Side-chain swaps in a helical minibinder against a Zymoseptoria tritici protein

The site on this PH domain-containing protein from Zymoseptoria tritici poses a problem of mixed chemistry. Its largely helical surface sets methionines and aromatic rings beside charged and polar groups, so a binder must cover greasy patches without stranding charges away from water. Every structure and effect reported here came from computational prediction, not measurement.

Target sequence: MASLRDDHESKPSLSAMFSNFTSADVTKWLENMEALLIQAQGYLMDSITTPDQHTQAEQRQMQDANQKFKLAKIAAARAGYLPGGEPDGRSQAELHQEMVELLEQLMTTIMLVSETAQVRRVAMVGSRSDGK

Starting binder sequence: PPSEFEKELRAAFEELDEMEAEADAMDRETEEKAGPSLTPKQREHLEKMARVQKIAIEIRREFGRLALARELAAQA

Backbone model:
Amino acid sequence: MASLRDDHESKPSLSAMFSNFTSADVTKWLENMEALLIQAQGYLMDSITTPDQHTQAEQRQMQDANQKFKLAKIAAARAGYLPGGEPDGRSQAELHQEMVELLEQLMTTIMLVSETAQVRRVAMVGSRSDGK
Amino acid sequence: PPSEFEKELRAAFEELDEMEAEADAMDRETEEKAGPSLTPKQREHLEKMARVQKIAIEIRREFGRLALARELAAQA
């Protein structure tokens, strides 16, 4: 298992990697990301039809992820990566950085959803002998 | 010789591969140990959560793949 502190501080972050992309790279990646988020939303919405307490936490986390993606698309449009954006007085560098920060938060939130589900699966394995 | 950035990207791919392998191993262990105890809805929920985890890993892989392609193009 890698050292968490050293790995995170010395490795490229999503922000650093995204900063090297062209406008076309950003556009393509955002389209692919949207397709993957639609799949993830579909999986969670199917689970919602009869949710328990753990599903509600995951639903909230996924709603937060979708909101961050929506805000990131707006920022990308304002920065000129997507059509339909209107300038709001900020520089393109500022708008680009906001978009990247929102995408980083989105990635973290999606990983939290998956980690929550994994922790729940471990707990189910450890407690199945409770008569359930 | 690969740049420092390229080496860090390749290390990140290895970590994502390990994360996916660990998630797959946990899915198999959960099925073997708790599978008979899970209701159909619990099973469906956990399988869908496992798919969301793989989507998150794939998103990071796509990011890294594009970053690596940009780095290699800059070296050419």

The 76-residue binder presented two helices, with helix 2 supplying most contacts. Each step modified the current lead, initially the starting design, and swaps always refer to binder residues.

The first step combined A56M, F63A and L66R in helix 2. A56 had touched target I110 and M111, while F63 and L66 shared target F21 and W29. The variant was predicted to perform worse than the lead. No reliable pose emerged. Removing a ring and adding charge beside aromatic residues may both have hurt.

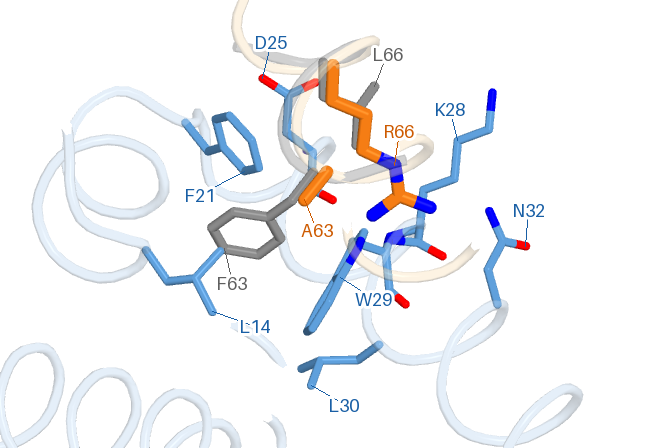
F63A and L66R, laid onto the earlier pose near target F21 and W29, with old side chains gray, new ones orange and target residues blue. Only one of the repeated predictions is pictured each time, with dashes for its possible hydrogen bonds; the text goes by what most predictions agree on, which may be fewer bonds.

H45R replaced a helix 2 histidine that hydrogen-bonded to target S47, E58 and R120. Predicted affinity held steady. The arginine formed a salt bridge with target D52 instead, apparently trading one polar arrangement for an equivalent one.

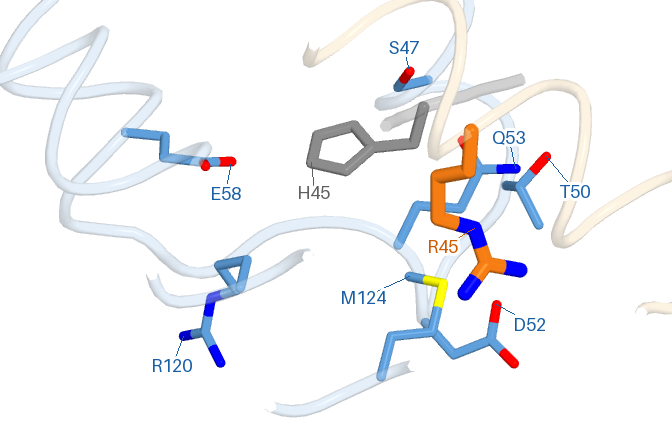
H45R with target S47, D52, E58 and R120.

Next came S37T, L46R and F63L. S37, in helix 1, had grazed target R128 and K132, L46 had lain against target R121 and M124, and F63 had filled the patch around target W29. The variant was classed as lowering predicted affinity, and its placement was uncertain. Charge repulsion near target R121 or loss of the ring could have been responsible.

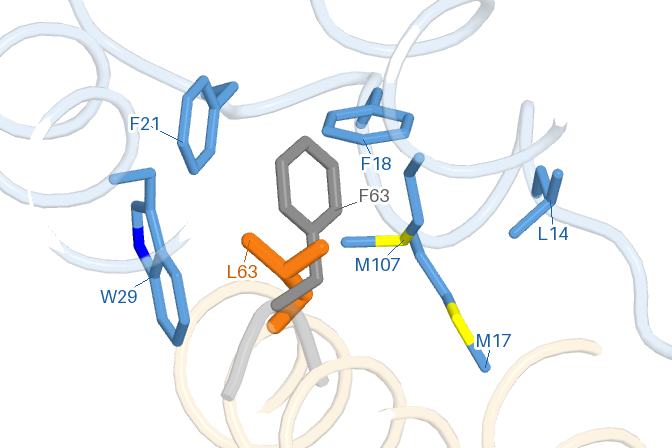
F63L with target M17, F18, F21 and W29.

L9I, R51M and V52Y altered a helix 1 contact with target M17 and two helix 2 contacts with target Y43. The complex was predicted to bind less tightly than the lead. No dependable pose was found, though tyrosine may have been too bulky for the valine's place beside target A40.

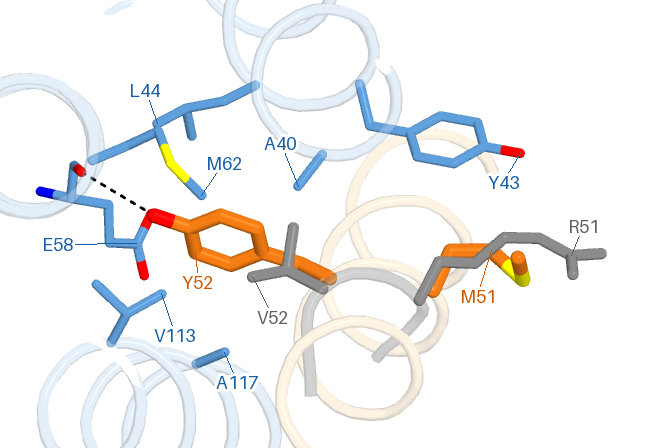
V52Y and R51M with target A40, Y43 and L44.

F5M changed a ring early in helix 1 that rested on target P12 and M17. The variant was predicted to perform on par with the lead. Methionine kept only the M17 contact, suggesting that the ring was dispensable in this pose.

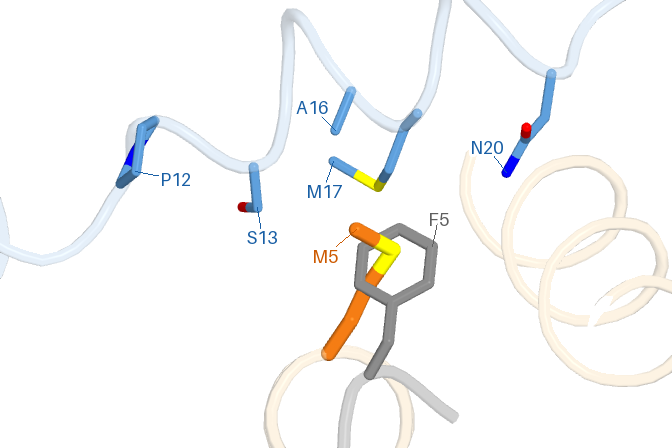
F5M with target P12 and M17.

E44D shortened a helix 2 glutamate that only brushed target D46. Computed affinity was essentially unchanged. The aspartate found no stable partner, as suited a peripheral position.

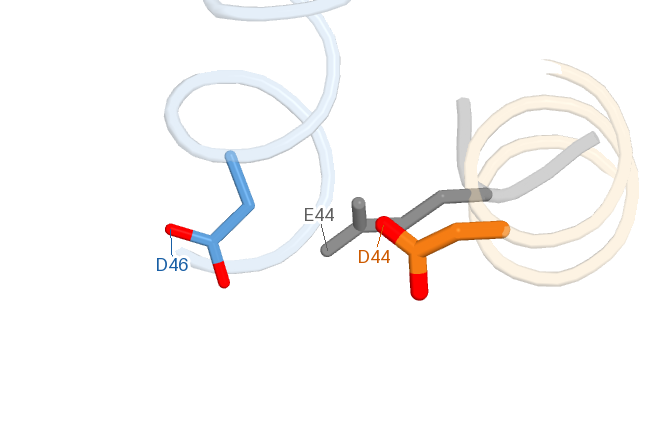
E44D with target D46.

M49R, I55N and R70A followed, all in helix 2. M49 had nestled among target L44, E58, V113 and A117, I55 had covered target L36 through Y43, and R70 had paired with target D25. The set was predicted to be affinity-lowering and gave no trustworthy pose. Two nonpolar contacts had turned polar and a salt-bridging residue was gone, any of which might have mattered.

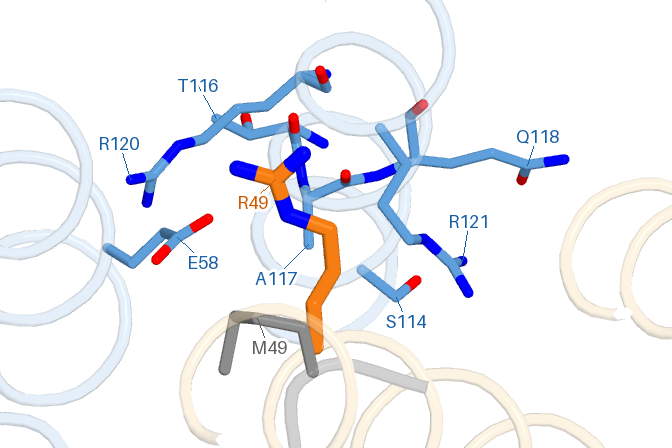
M49R, laid onto the earlier pose, with target E58, A117 and R121.

The next step made H45Y, E58D and L66Q in helix 2. H45 had held its hydrogen bonds, binder E58 had skimmed target L36, and L66 had leaned on target F21 and W29. The complex was predicted to bind far more tightly, and all three swaps entered the current lead. In a shifted pose, Y45 packed against target Y43, L44, S47 and A117 and hydrogen-bonded to target E58, while binder D27 lost its salt bridge to target R121. Because D58 and Q66 made little contact, the larger ring was the likeliest contributor, although it was not isolated here.

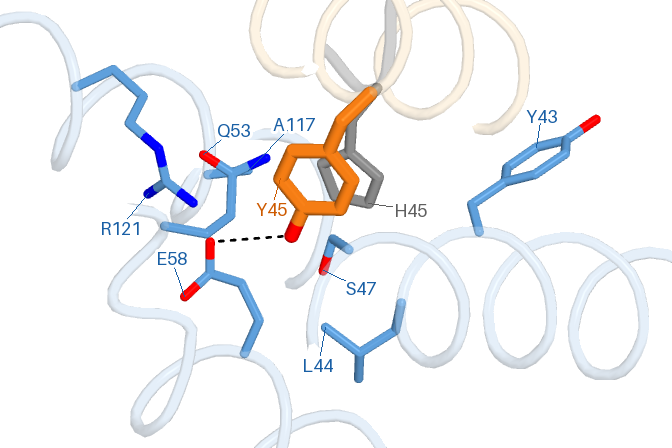
H45Y, with the old binder laid onto the new pose, near target Y43, L44, E58 and A117.

E15W, E29I and K48V removed three charges. In helix 1, E15 had paired with target K11 and touched target L14, and E29 had grazed target V122; in helix 2, K48 had rested on target Y43. The variant was predicted to perform far worse than the lead. The pose moved, and V48 met target L36, Q39, A40 and Y43, but W15 and I29 found no steady partners. Added hydrophobicity apparently did not offset the disturbance.

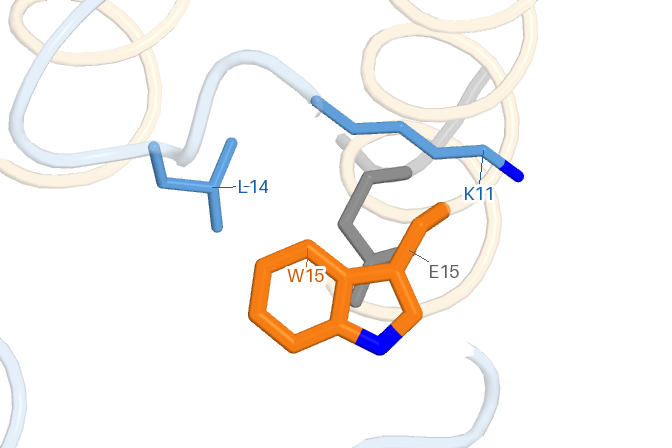
E15W with target K11 and L14.

A11I, S37D and G64L changed residues that had only skirted the target, at S13, at V125 and R128, and at M17, respectively. Predicted affinity declined sharply. The binder shifted and D37 made a backbone hydrogen bond with target R128, while I11 and L64 held no contact. The added bulk may have displaced the helices, but the contacts did not establish a cause.

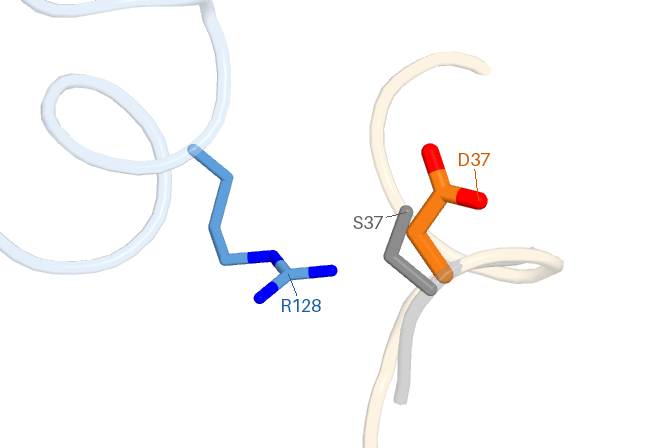
S37D, with the old binder laid onto the new pose, near target R128.

Y45Q alone replaced the ring lying among target Y43, L44, S47 and A117. The swap was classed as strongly lowering predicted affinity. Glutamine touched only target D46, and binder T30 and Q53 lost hydrogen bonds to target Q118 and S114. This suggested that the ring also seated the surrounding interface.

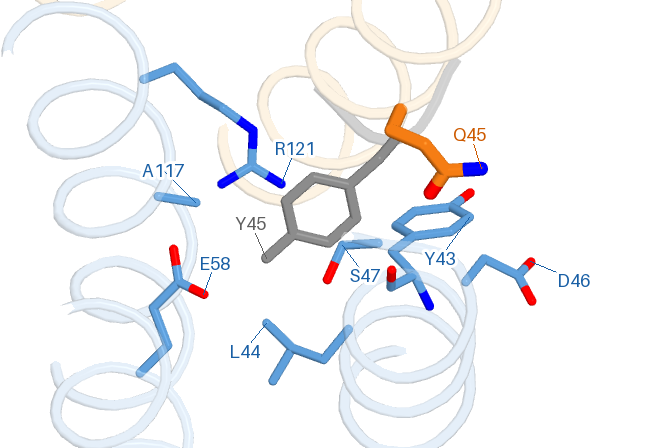
Y45Q with target Y43, L44, D46 and E58.

R60A truncated a helix 2 arginine that lay across target M17, F18, W29 and M107 and formed a salt bridge with target E104. The complex was predicted to bind more tightly, and this variant became the current lead. Alanine still touched target W29 and M107, and binder R70 gained a hydrogen bond to target N20. Fitting a long, charged side chain into nonpolar surroundings had probably cost more than the salt bridge returned.

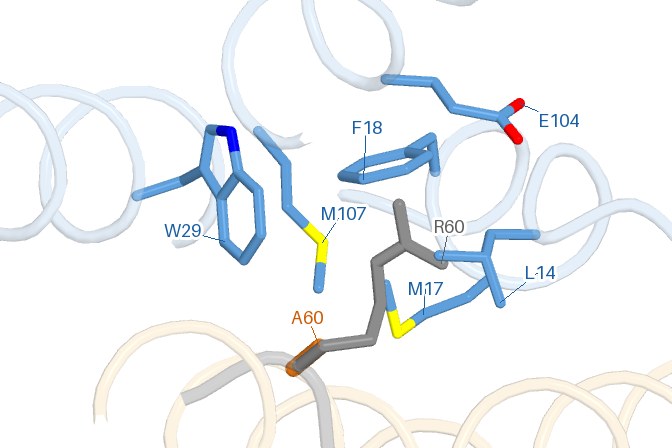
R60A with target M17, W29, E104 and M107.

A12K, E15R and I59F came next. A12 had brushed target L14, E15 had touched target P12 and L14, and I59, in helix 2, had packed against target W29, N32, M33 and L36. The variant was predicted to perform far worse than the lead. F59 reached target M107 and I110 in a shifted pose, while neither new basic residue held a contact. Crowding by the ring or positive charge near target K11 were possible causes.

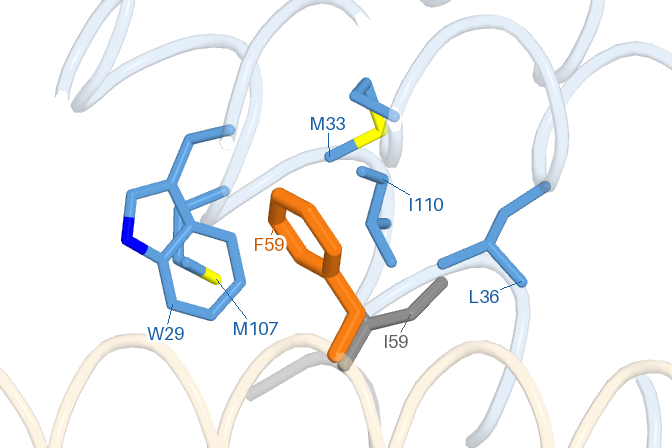
I59F, with the old binder laid onto the new pose, near target W29, M33 and L36.

K33Y, A60M and A67N altered a helix 1 contact with target V122 and helix 2 contacts with target W29, M107 and N20. Modelled affinity fell steeply. The binder adopted a different pose, with M60 against target F21, V26 and W29, and the other two largely disengaged. Restoring bulk at position 60 may have obstructed the earlier fit.

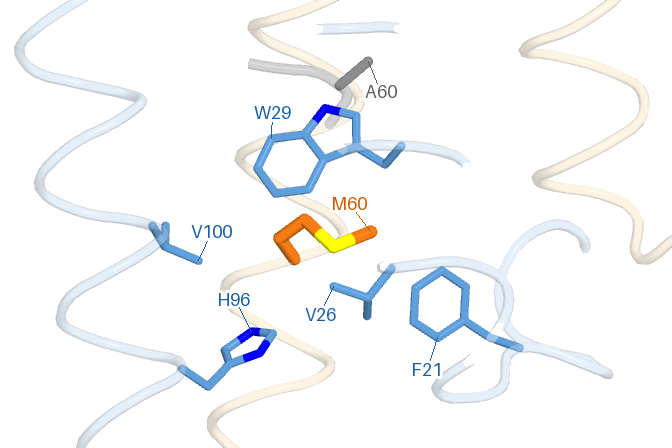
A60M, with the old binder laid onto the new pose, near target F21, V26, W29 and H96.

T30N, A34F and Q66N were tested together. In helix 1, T30 had hydrogen-bonded to target Q118 and, like A34, touched target V122; Q66 had skimmed target D25. The set was predicted to be affinity-preserving. N30 kept the hydrogen bond and F34 also reached target V125, but lost packing by binder K33 and L46 may have cancelled any gain.

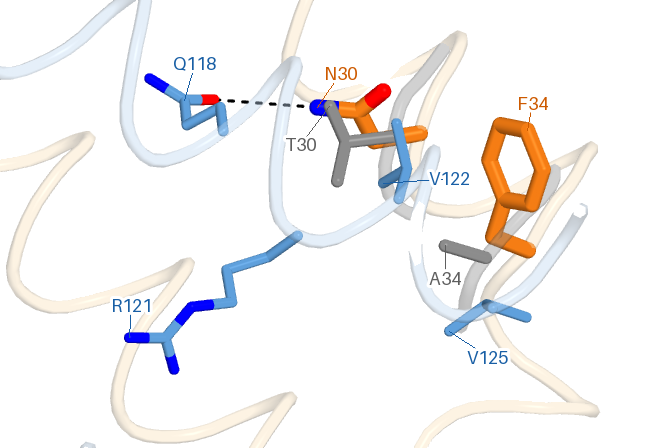
A34F and T30N with target Q118, V122 and V125.

Y45F, K48L and M49I changed three helix 2 residues around target Y43, with M49 also reaching target A40, L44, V113 and A117. The complex was predicted to bind about as tightly as the lead. All three stayed on Y43, and F45 kept the ring's packing without the hydrogen bond to target E58. The ring therefore seemed more important than its hydroxyl.

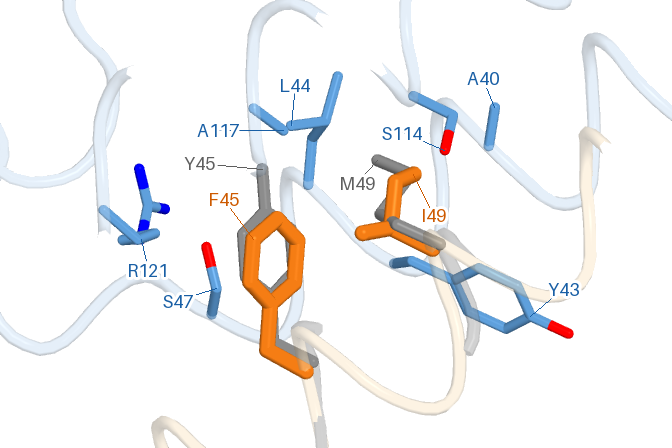
M49I and Y45F with target A40, Y43, L44 and A117.

K33Y was then made alone, replacing the lysine that touched target V122. The variant was predicted to perform on par with the lead. Tyrosine kept that contact, which pointed to A60M or A67N as the likelier source of the earlier loss.

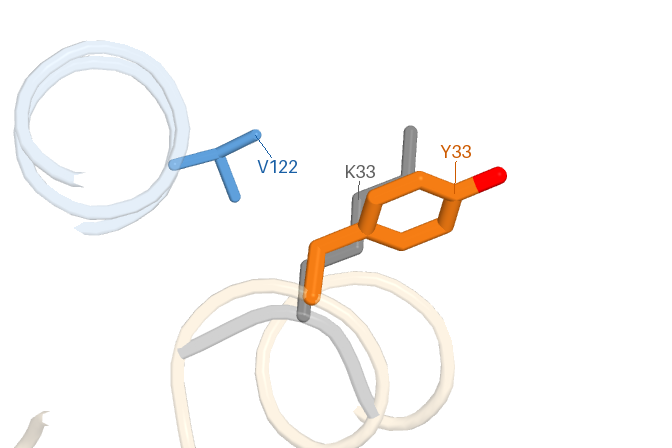
K33Y with target V122.

I55R put a charge where helix 2 now touched only target L36. Predicted affinity held steady. Arginine retained the contact, presumably through its aliphatic stem, with its charged tip free to reach water.

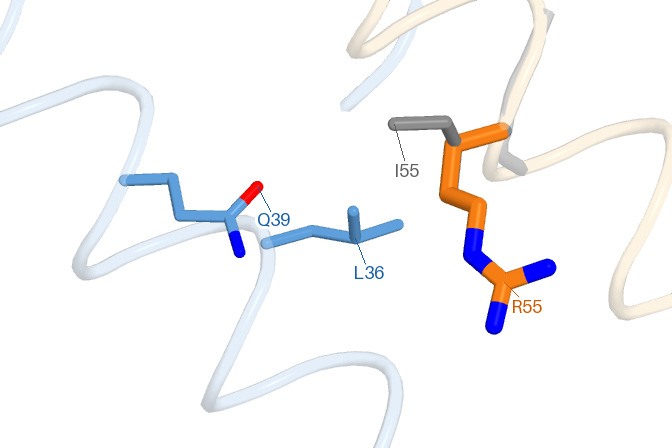
I55R with target L36 and Q39.

L16Y, Y45L and A67S changed a helix 1 contact with target L14, the ring beside target Y43 and L44, and a contact with target N20. The set was classed as strongly lowering predicted affinity. The pose shifted, Y16 stayed on target L14, and S67 only brushed target M17. L45 touched just target Y43 and D46, and the hydrogen bonds from binder T30 and Q53 vanished, as with Y45Q. Hydrophobicity alone seemed unable to replace the ring.

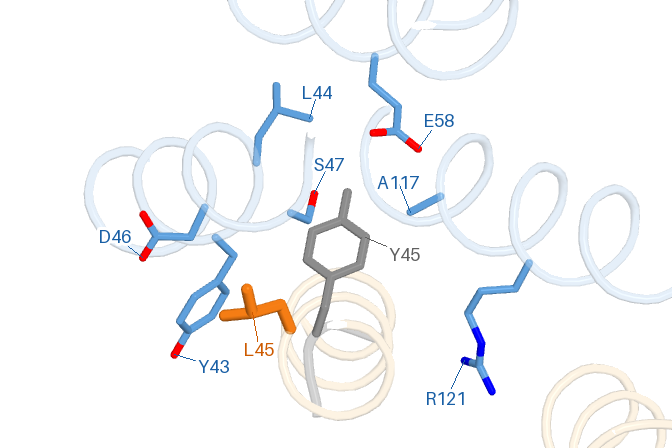
Y45L with target Y43, L44, D46 and A117.

The best design overall carried H45Y, E58D, R60A and L66Q. It had a confidently modelled interface and was predicted to bind far better than the starting design.

Final binder sequence: PPSEFEKELRAAFEELDEMEAEADAMDRETEEKAGPSLTPKQREYLEKMARVQKIAIDIAREFGRQALARELAAQA

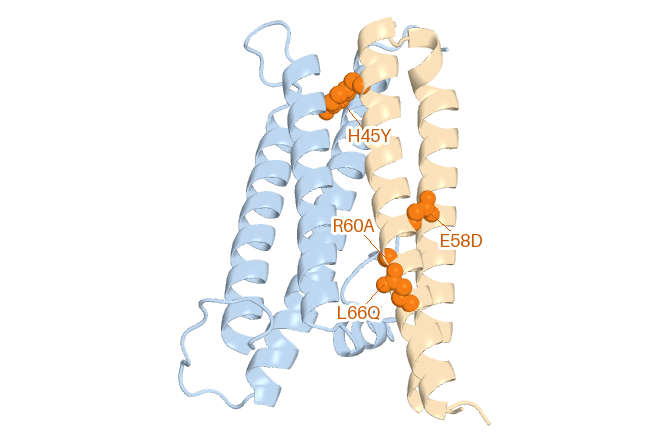
The final complex, with the target pale blue, the binder pale orange and the changed side chains as orange spheres.

The predictions favored an interface carried by helix 2, with tyrosine or phenylalanine at binder position 45 against target Y43, L44 and A117, and a small residue at 60 against target W29 and M107. Nonpolar side chains at 49, 52, 59 and 63 covered the surface from target Y43 to F21, although evidence for each came only from combined swaps. Binder T30, Q53 and R70 supplied polar contacts, while positions 33 and 55 tolerated quite different chemistry. The predictions disfavored glutamine at 45 and the long, charged arginine at 60. More tentatively, they argued against leucine at 45, added bulk at 52, 59 or 60, and loss of the ring at 63 or the glutamate at 15.